Swaps in a minibinder against 50S ribosomal protein L17 from Pseudobdellovibrionaceae

Target sequence: MSSHKKLTKRFSRRNGPKKMLIKGLLVNLINNESIVTTKSKAFEIKRHFDKSITLAKKNDLNSLRILIARLSNKDAAIKLVKDIAPKFQTRNGGYTSVVKMPNRQGDNSPMALIKII

Starting binder: PSEEEKAEAKSLANFLNQPDILEEFADDEDEFGLILDVLAEYSQEVVYEVFSNMTIDNLKKFIKALAKADDMEDLKEFVEEVLKEKEAAAAQ

Here is the predicted structure of the unmutated complex.
């Protein structure tokens, strides 16, 4: 018999301005194969993208569900599974390169180019 | 829950029972959050079915990850009840 206790609070972690920014940058990387962003964001995106490719290689429904949650974009998740991940089936890790770019004018932020290999 | 919902819950539980999935996701706050986001799309009855189909060892790992997460006490207690039920059944 199931418990009579009820979940009274939502436990989703999906929403937040930083999470939406990272999702957008990941989708842009997937669609354009390269992006320029701050150095710190490039390394954060690299971590998420590498994990996304490792998961996409499983090519199953629950992997796709996790990828859709990560990207909030079904088309990008499908592209990752069907078009991008197959290129890396014999490779474990290192799916992107991060190259230093000139600092952004205005705020002198360190910038980087992240590119799918 | 419907037979379709039970089948879906069992599929998700089997996915989470894989060592390379739960170990990786439980230790990474961002990845664990994705599991929570997927679970949050289901009714409480389906969520119960998912945890009921998880192994005792993996339920313990899930509870440990919930203890590290902010504001997860309700879900943690929910999963602890499922763990207690499974431990009681295994002892018989």
């Amino acid at each position: 018999m199931s418990s009579h206790k009820k979940l009274t609070k939502r436990f989703s972690r999906r929403n937040g301005p930083k999470k939406m920014l990272i999702k957008g940058l990941l989708v842009n990387l997937i669609n354009n194969e390269s992006i320029v962003t701050t150095k710190s964001k490039a390394f954060e995106i690299k971590r998420h993208f590498d994990k996304s490719i490792t998961l996409a290689k499983k090519n199953d429904l629950n992997s796709l569900r996790i990828l859709i949650a990560r990207l909030s974009n079904k088309d990008a998740a499908i592209k990752l599974v069907k078009d991008i991940a197959p290129k890396f089936q014999t490779r474990n890790g290192g799916y992107t390169s991060v190259v230093k770019m000139p600092n952004r004018q205005g705020d002198n932020s360190p910038m980087a180019l992240i590119k799918i290999i | 829950p419907s037979e379709e919902e039970k089948a879906e819950a069992k599929s998700l539980a089997n996915f989470l029972n894989q060592p390379d999935i739960l170990e990786e996701f439980a230790d990474d706050e961002d990845e664990f959050g994705l599991i929570l986001d997927v679970l949050a799309e289901y009714s409480q009855e389906v969520v119960y079915e998912v945890f009921s189909n998880m192994t005792i060892d993996n339920l313990k790992k899930f509870i440990k990850a919930l203890a590290k997460a902010d504001d997860m006490e309700d879900l943690k207690e929910f999963v602890e009840e499922v763990l207690k039920e499974k431990e009681a059944a295994a002892a018989q």

All structures and binding effects described here were predicted by computation, and none was measured.

1. The first mutant swapped E to D at position 24 and D to R at position 37, and predicted affinity fell sharply. The shorter D24 lost a salt bridge to target K51. D37 had hydrogen-bonded to target S12 and the backbone of R13 and R14. R37 reached the backbone of target A69 instead, but put positive charge near R13 and K23, a likely liability. The starting binder remained the working design.

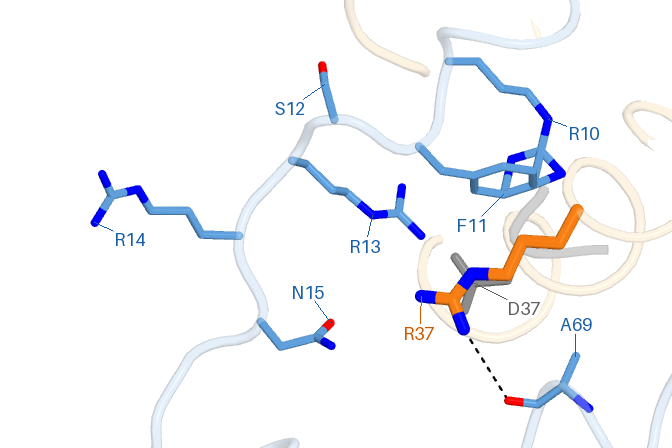
D to R at position 37 near target S12, R13, R14 and A69, with the old side chain gray, the new one orange and target residues blue. Here and below, any dashes link polar atoms that lie close in one sampled model; the text counts only contacts that most of the models share.

2. Swapping E to Y at position 31 and Y to L at position 42 was predicted to be strongly deleterious. Y31 packed against target K51, L55 and R70 and hydrogen-bonded to S52 and the H48 backbone, but gave up glutamate's salt bridge to R70. Position 42 only grazed the target either way, so the lost charge pair was the likelier cause.

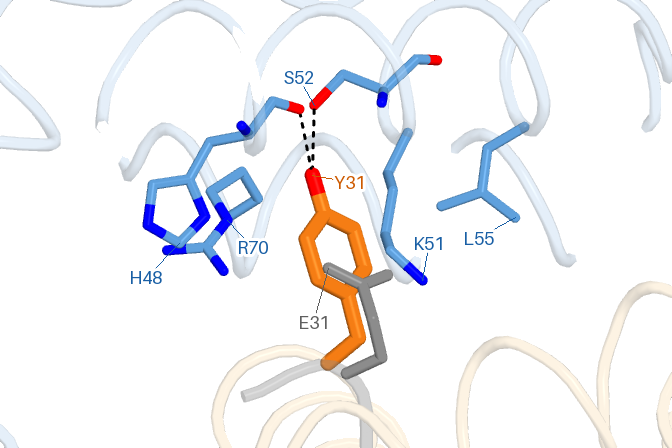
E to Y at position 31, with target H48, K51, S52, L55 and R70.

3. L to Y at position 34 with Q to F at position 44 was predicted to destabilize the complex greatly. On the binder's third helix, L34 had rested against target I66, A69 and R70, and tyrosine lost I66. Phenylalanine could not replace Q44's side-chain hydrogen bond to the backbone of target L7 and made no lasting contact. Either loss could have mattered.

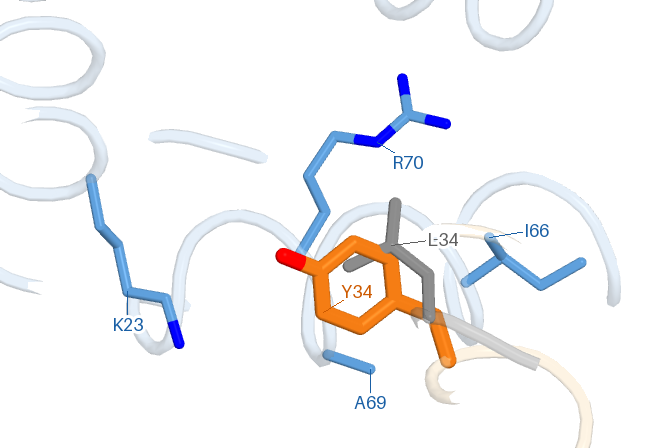
L to Y at position 34, with target I66, A69 and R70.

4. With Q to E at position 44 and L to F at position 75, predicted affinity dropped steeply. E44 gained a salt bridge to target R10 but, lacking glutamine's amide donor, lost the bond to the L7 backbone. F75 met target L7 and F11 just as leucine had. Binder D37 also lost its bonds to the R13 and R14 backbone, so the new charge pair may have been a poor trade.

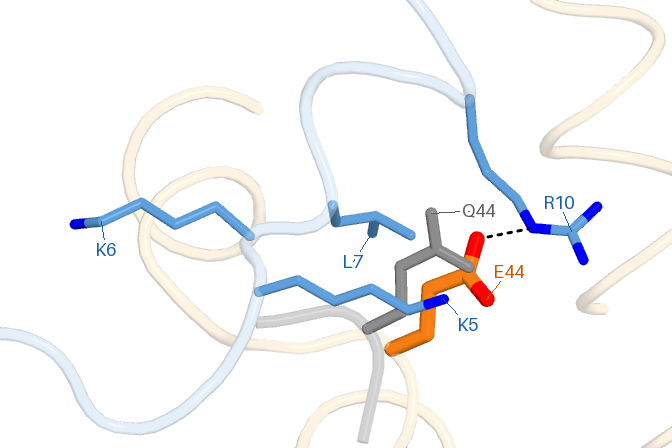
Q to E at position 44, with target L7 and R10.

5. Q to M at position 44 plus D to Y at position 71 was predicted to be deleterious. M44 lay along target K5, K6 and L7, while Y71, at a previously unengaged loop position, packed against and hydrogen-bonded to target R13. The added contacts apparently did not offset the backbone hydrogen bonds lost by binder residues 44 and 37.

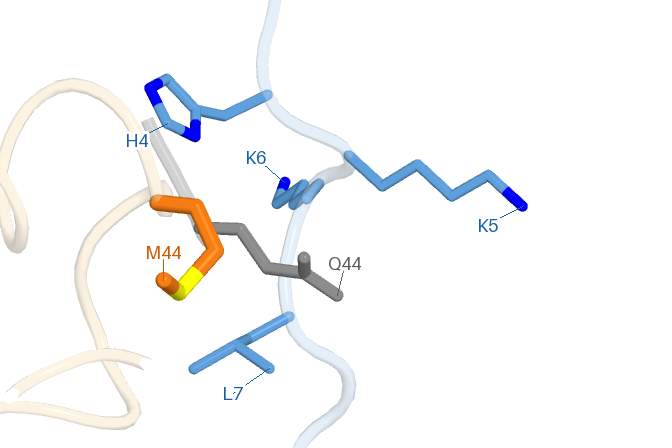
Q to M at position 44, with target K5, K6 and L7.

6. Pairing L to Y at position 34 with M to E at position 72 brought a large fall in predicted affinity. Y34 again missed target I66. M72 had packed against target F11 and R13, whereas E72 only brushed F11. Both swaps gave up nonpolar packing, and their costs could not be separated.

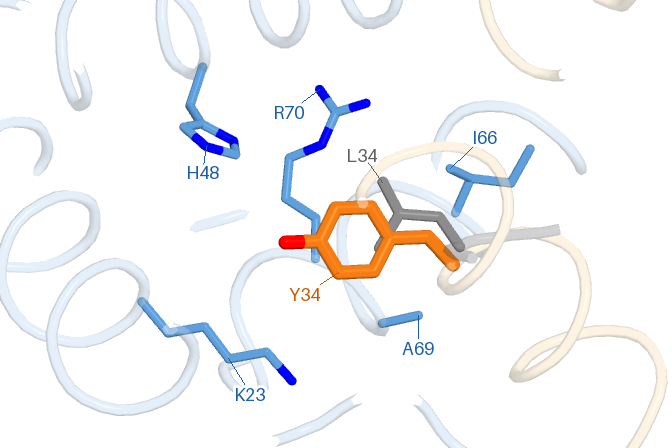
L to Y at position 34, beside target K23, I66, A69 and R70.

7. D to W at position 30 and Y to L at position 48 were together predicted to stabilize the complex. D30 had formed a salt bridge with target R47 but sat near the like-charged E44. Tryptophan removed both interactions and spread across target K19, I22 and H48, plausibly burying more nonpolar surface. Binder residue 48 shifted from target M1 to H4. Neither swap was tested alone, and both went into the new working design.

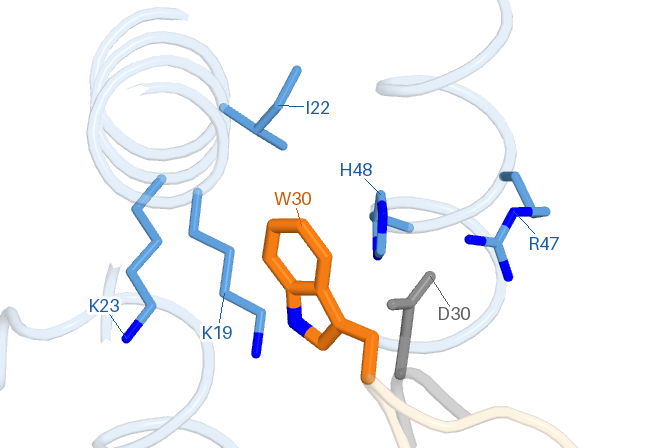
D to W at position 30, with target K19, I22, R47 and H48.

8. E to L at position 85 lowered predicted affinity. In the working design, this glutamate on the binder's last helix hydrogen-bonded to target H4. Leucine had no polar group to offer and made no stable contact, suggesting that even this peripheral bond was useful.

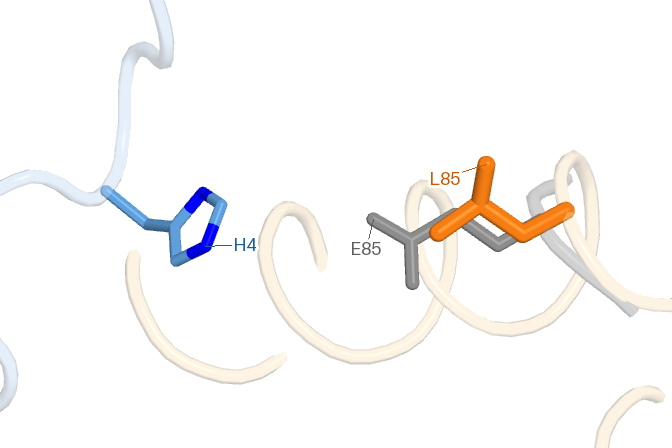
E to L at position 85, with target H4.

9. Swapping S to A at position 11 and D to E at position 20 was predicted to be roughly neutral. Alanine lost serine's hydrogen bonds to target N62, while E20 kept the salt bridge to target K58 and added packing against it. The effects may have been small or may have cancelled. Neither swap was kept.

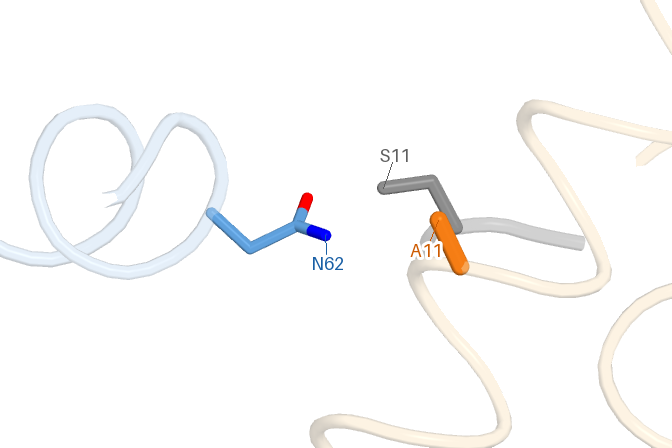
S to A at position 11, with target N62.

10. Predicted affinity fell with F to W at position 78. F78 had packed against target H4 and L7, but the larger ring settled against neither and probably did not fit. The binder's contacts with target F11 and R13 thinned as well.

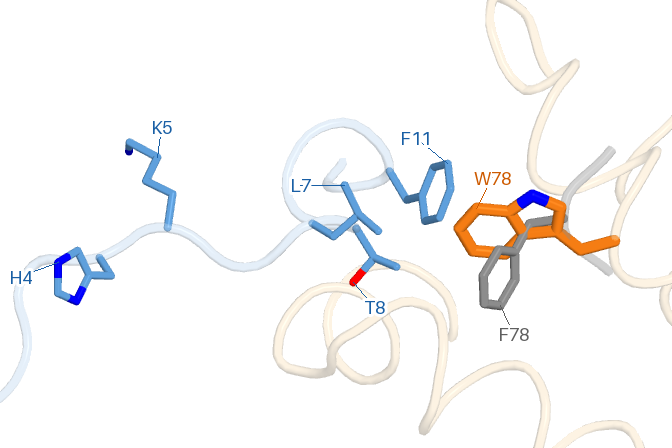
F to W at position 78, with target H4, L7 and F11.

11. E to M at position 24 with L to F at position 34 was predicted to destabilize the complex. M24 packed against target K51 and T54, where glutamate now made only glancing contact with K51. F34 reached target K23 but lost I66, as tyrosine had, hinting that rings sat poorly here.

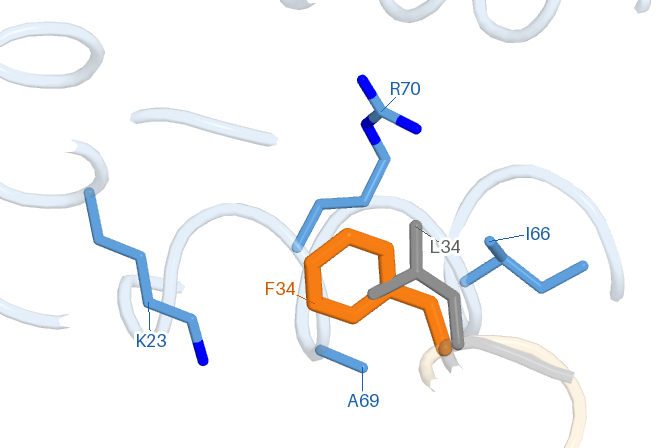
L to F at position 34, with target K23, I66, A69 and R70.

12. The single swap E to K at position 31 was predicted to be severely deleterious. E31 had packed against target K51 and formed a salt bridge with R70. The mutant could not be placed reliably on the target, so its contacts were unknown, but repulsion between lysine and this basic patch was a reasonable inference.

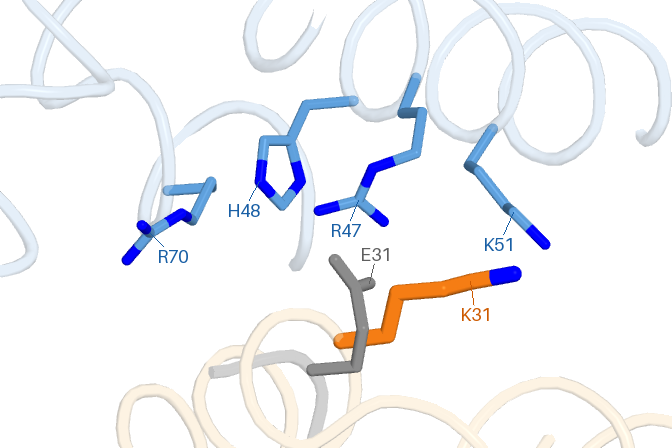
E to K at position 31, with target R47, H48, K51 and R70.

13. F to Y at position 15 reduced predicted affinity. From the binder's first helix, F15 had nestled among target L55, N62, S63 and I66, and tyrosine kept only L55 and I66. The salt bridge from binder D20 to target K58 also disappeared. The extra hydroxyl seemed hard to accommodate in this pocket.

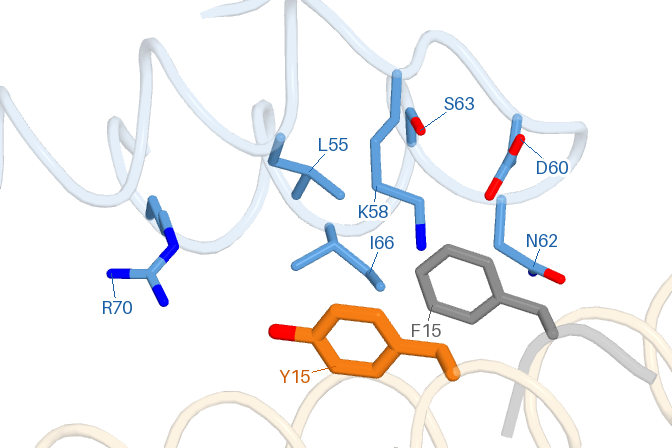
F to Y at position 15, with target L55, N62, S63 and I66.

14. L to V at position 34 and A to M at position 40 were predicted to destabilize the complex markedly. Valine kept all of leucine's partners, target I66, A69 and R70. A40 had fitted against target F11 and S12, but methionine met only F11, and binder D37 lost its bond to the R13 backbone. Crowding at position 40 was plausible, though the smaller valine may also have contributed.

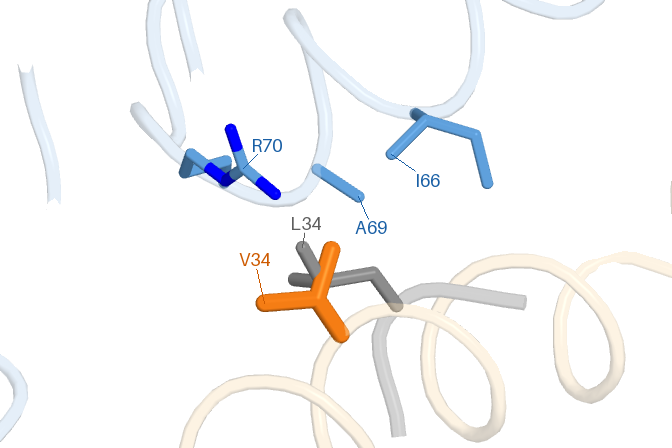
L to V at position 34, with target I66, A69 and R70.

15. Combining F to Y at position 15 with Q to N at position 44 was predicted to be deleterious. N44 preserved the hydrogen bonds that Q44 now made to the backbone of target K5 and L7. The binder shifted, however, and Y15 packed only against target I66. Since tyrosine had already lowered predicted affinity alone, it was the likelier culprit.

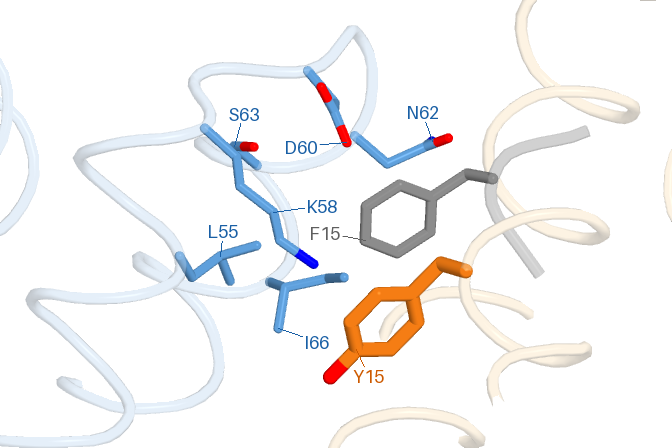
F to Y at position 15, beside target L55, K58, N62 and I66.

16. With W to D at position 30 and I to W at position 35, predicted affinity fell drastically. No trustworthy binding arrangement emerged. The reversal removed the ring that had covered target K19, I22 and H48. Earlier designs had docked with D30, so bulk at position 35, where isoleucine only skimmed target I66, may have added to the damage.

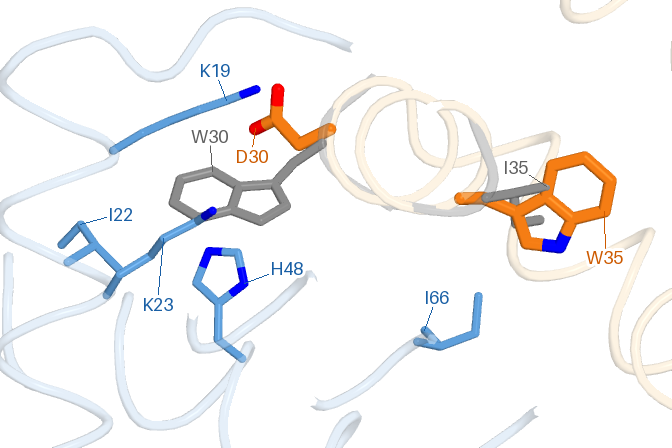
W to D at position 30 and I to W at position 35, laid onto the earlier design's pose, with target K19, I22, H48 and I66.

17. F to Y at position 25 was predicted to be beneficial. F25 had packed against target I66, while Y25 only lightly touched L55, I66 and R70, so its own contacts did not explain the gain. Binder E31 picked up a salt bridge to target R47, which may have helped. This mutant became the working design.

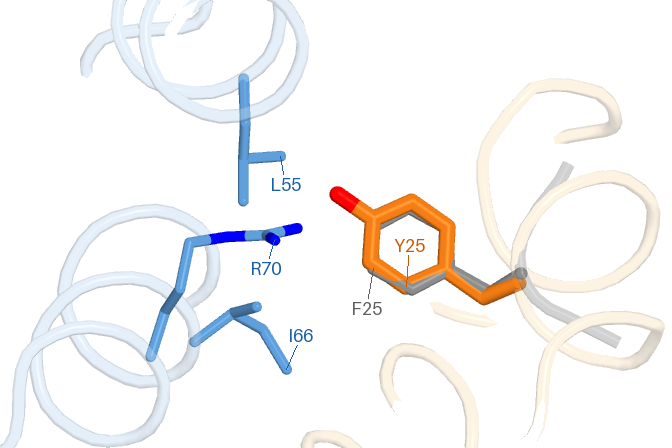
F to Y at position 25, with target L55, I66 and R70.

The best design carried Y25, W30 and L48. It had a confidently modelled interface and was predicted to bind far better than the starting binder.

Final binder: PSEEEKAEAKSLANFLNQPDILEEYADDEWEFGLILDVLAEYSQEVVLEVFSNMTIDNLKKFIKALAKADDMEDLKEFVEEVLKEKEAAAAQ

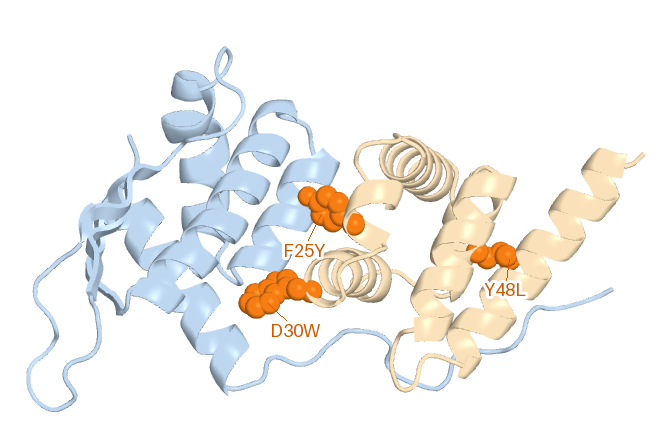
The final complex, with the target pale blue, the binder pale orange and side chains that differ from the start as orange spheres.

Against this basic target, the predictions favored well-placed acids and closely fitted nonpolar side chains. On the target's helices, that meant binder E31 pairing with R47 and R70, D or E at position 20 facing K58, F15 in the pocket by L55 and I66, and L34 against I66 and A69. They also favored Y25 and, as a pair, W30 over target K19, I22 and H48 with L48 by H4.

Along the target's N-terminal loop, the preferred designs kept binder D37 and an amide at position 44 for backbone hydrogen bonds, a small A40, nonpolar M72, L75 and F78 around target L7 and F11, and E85 beside H4.

The clearest things to avoid, from single swaps, were lysine at position 31, tyrosine at 15, tryptophan at 78 and leucine at 85. Paired swaps also argued, less firmly, against arginine at 37, rings at 34 and bulk at 35 or 40. New contacts seldom raised predicted affinity when they displaced a well-fitted side chain or a backbone hydrogen bond.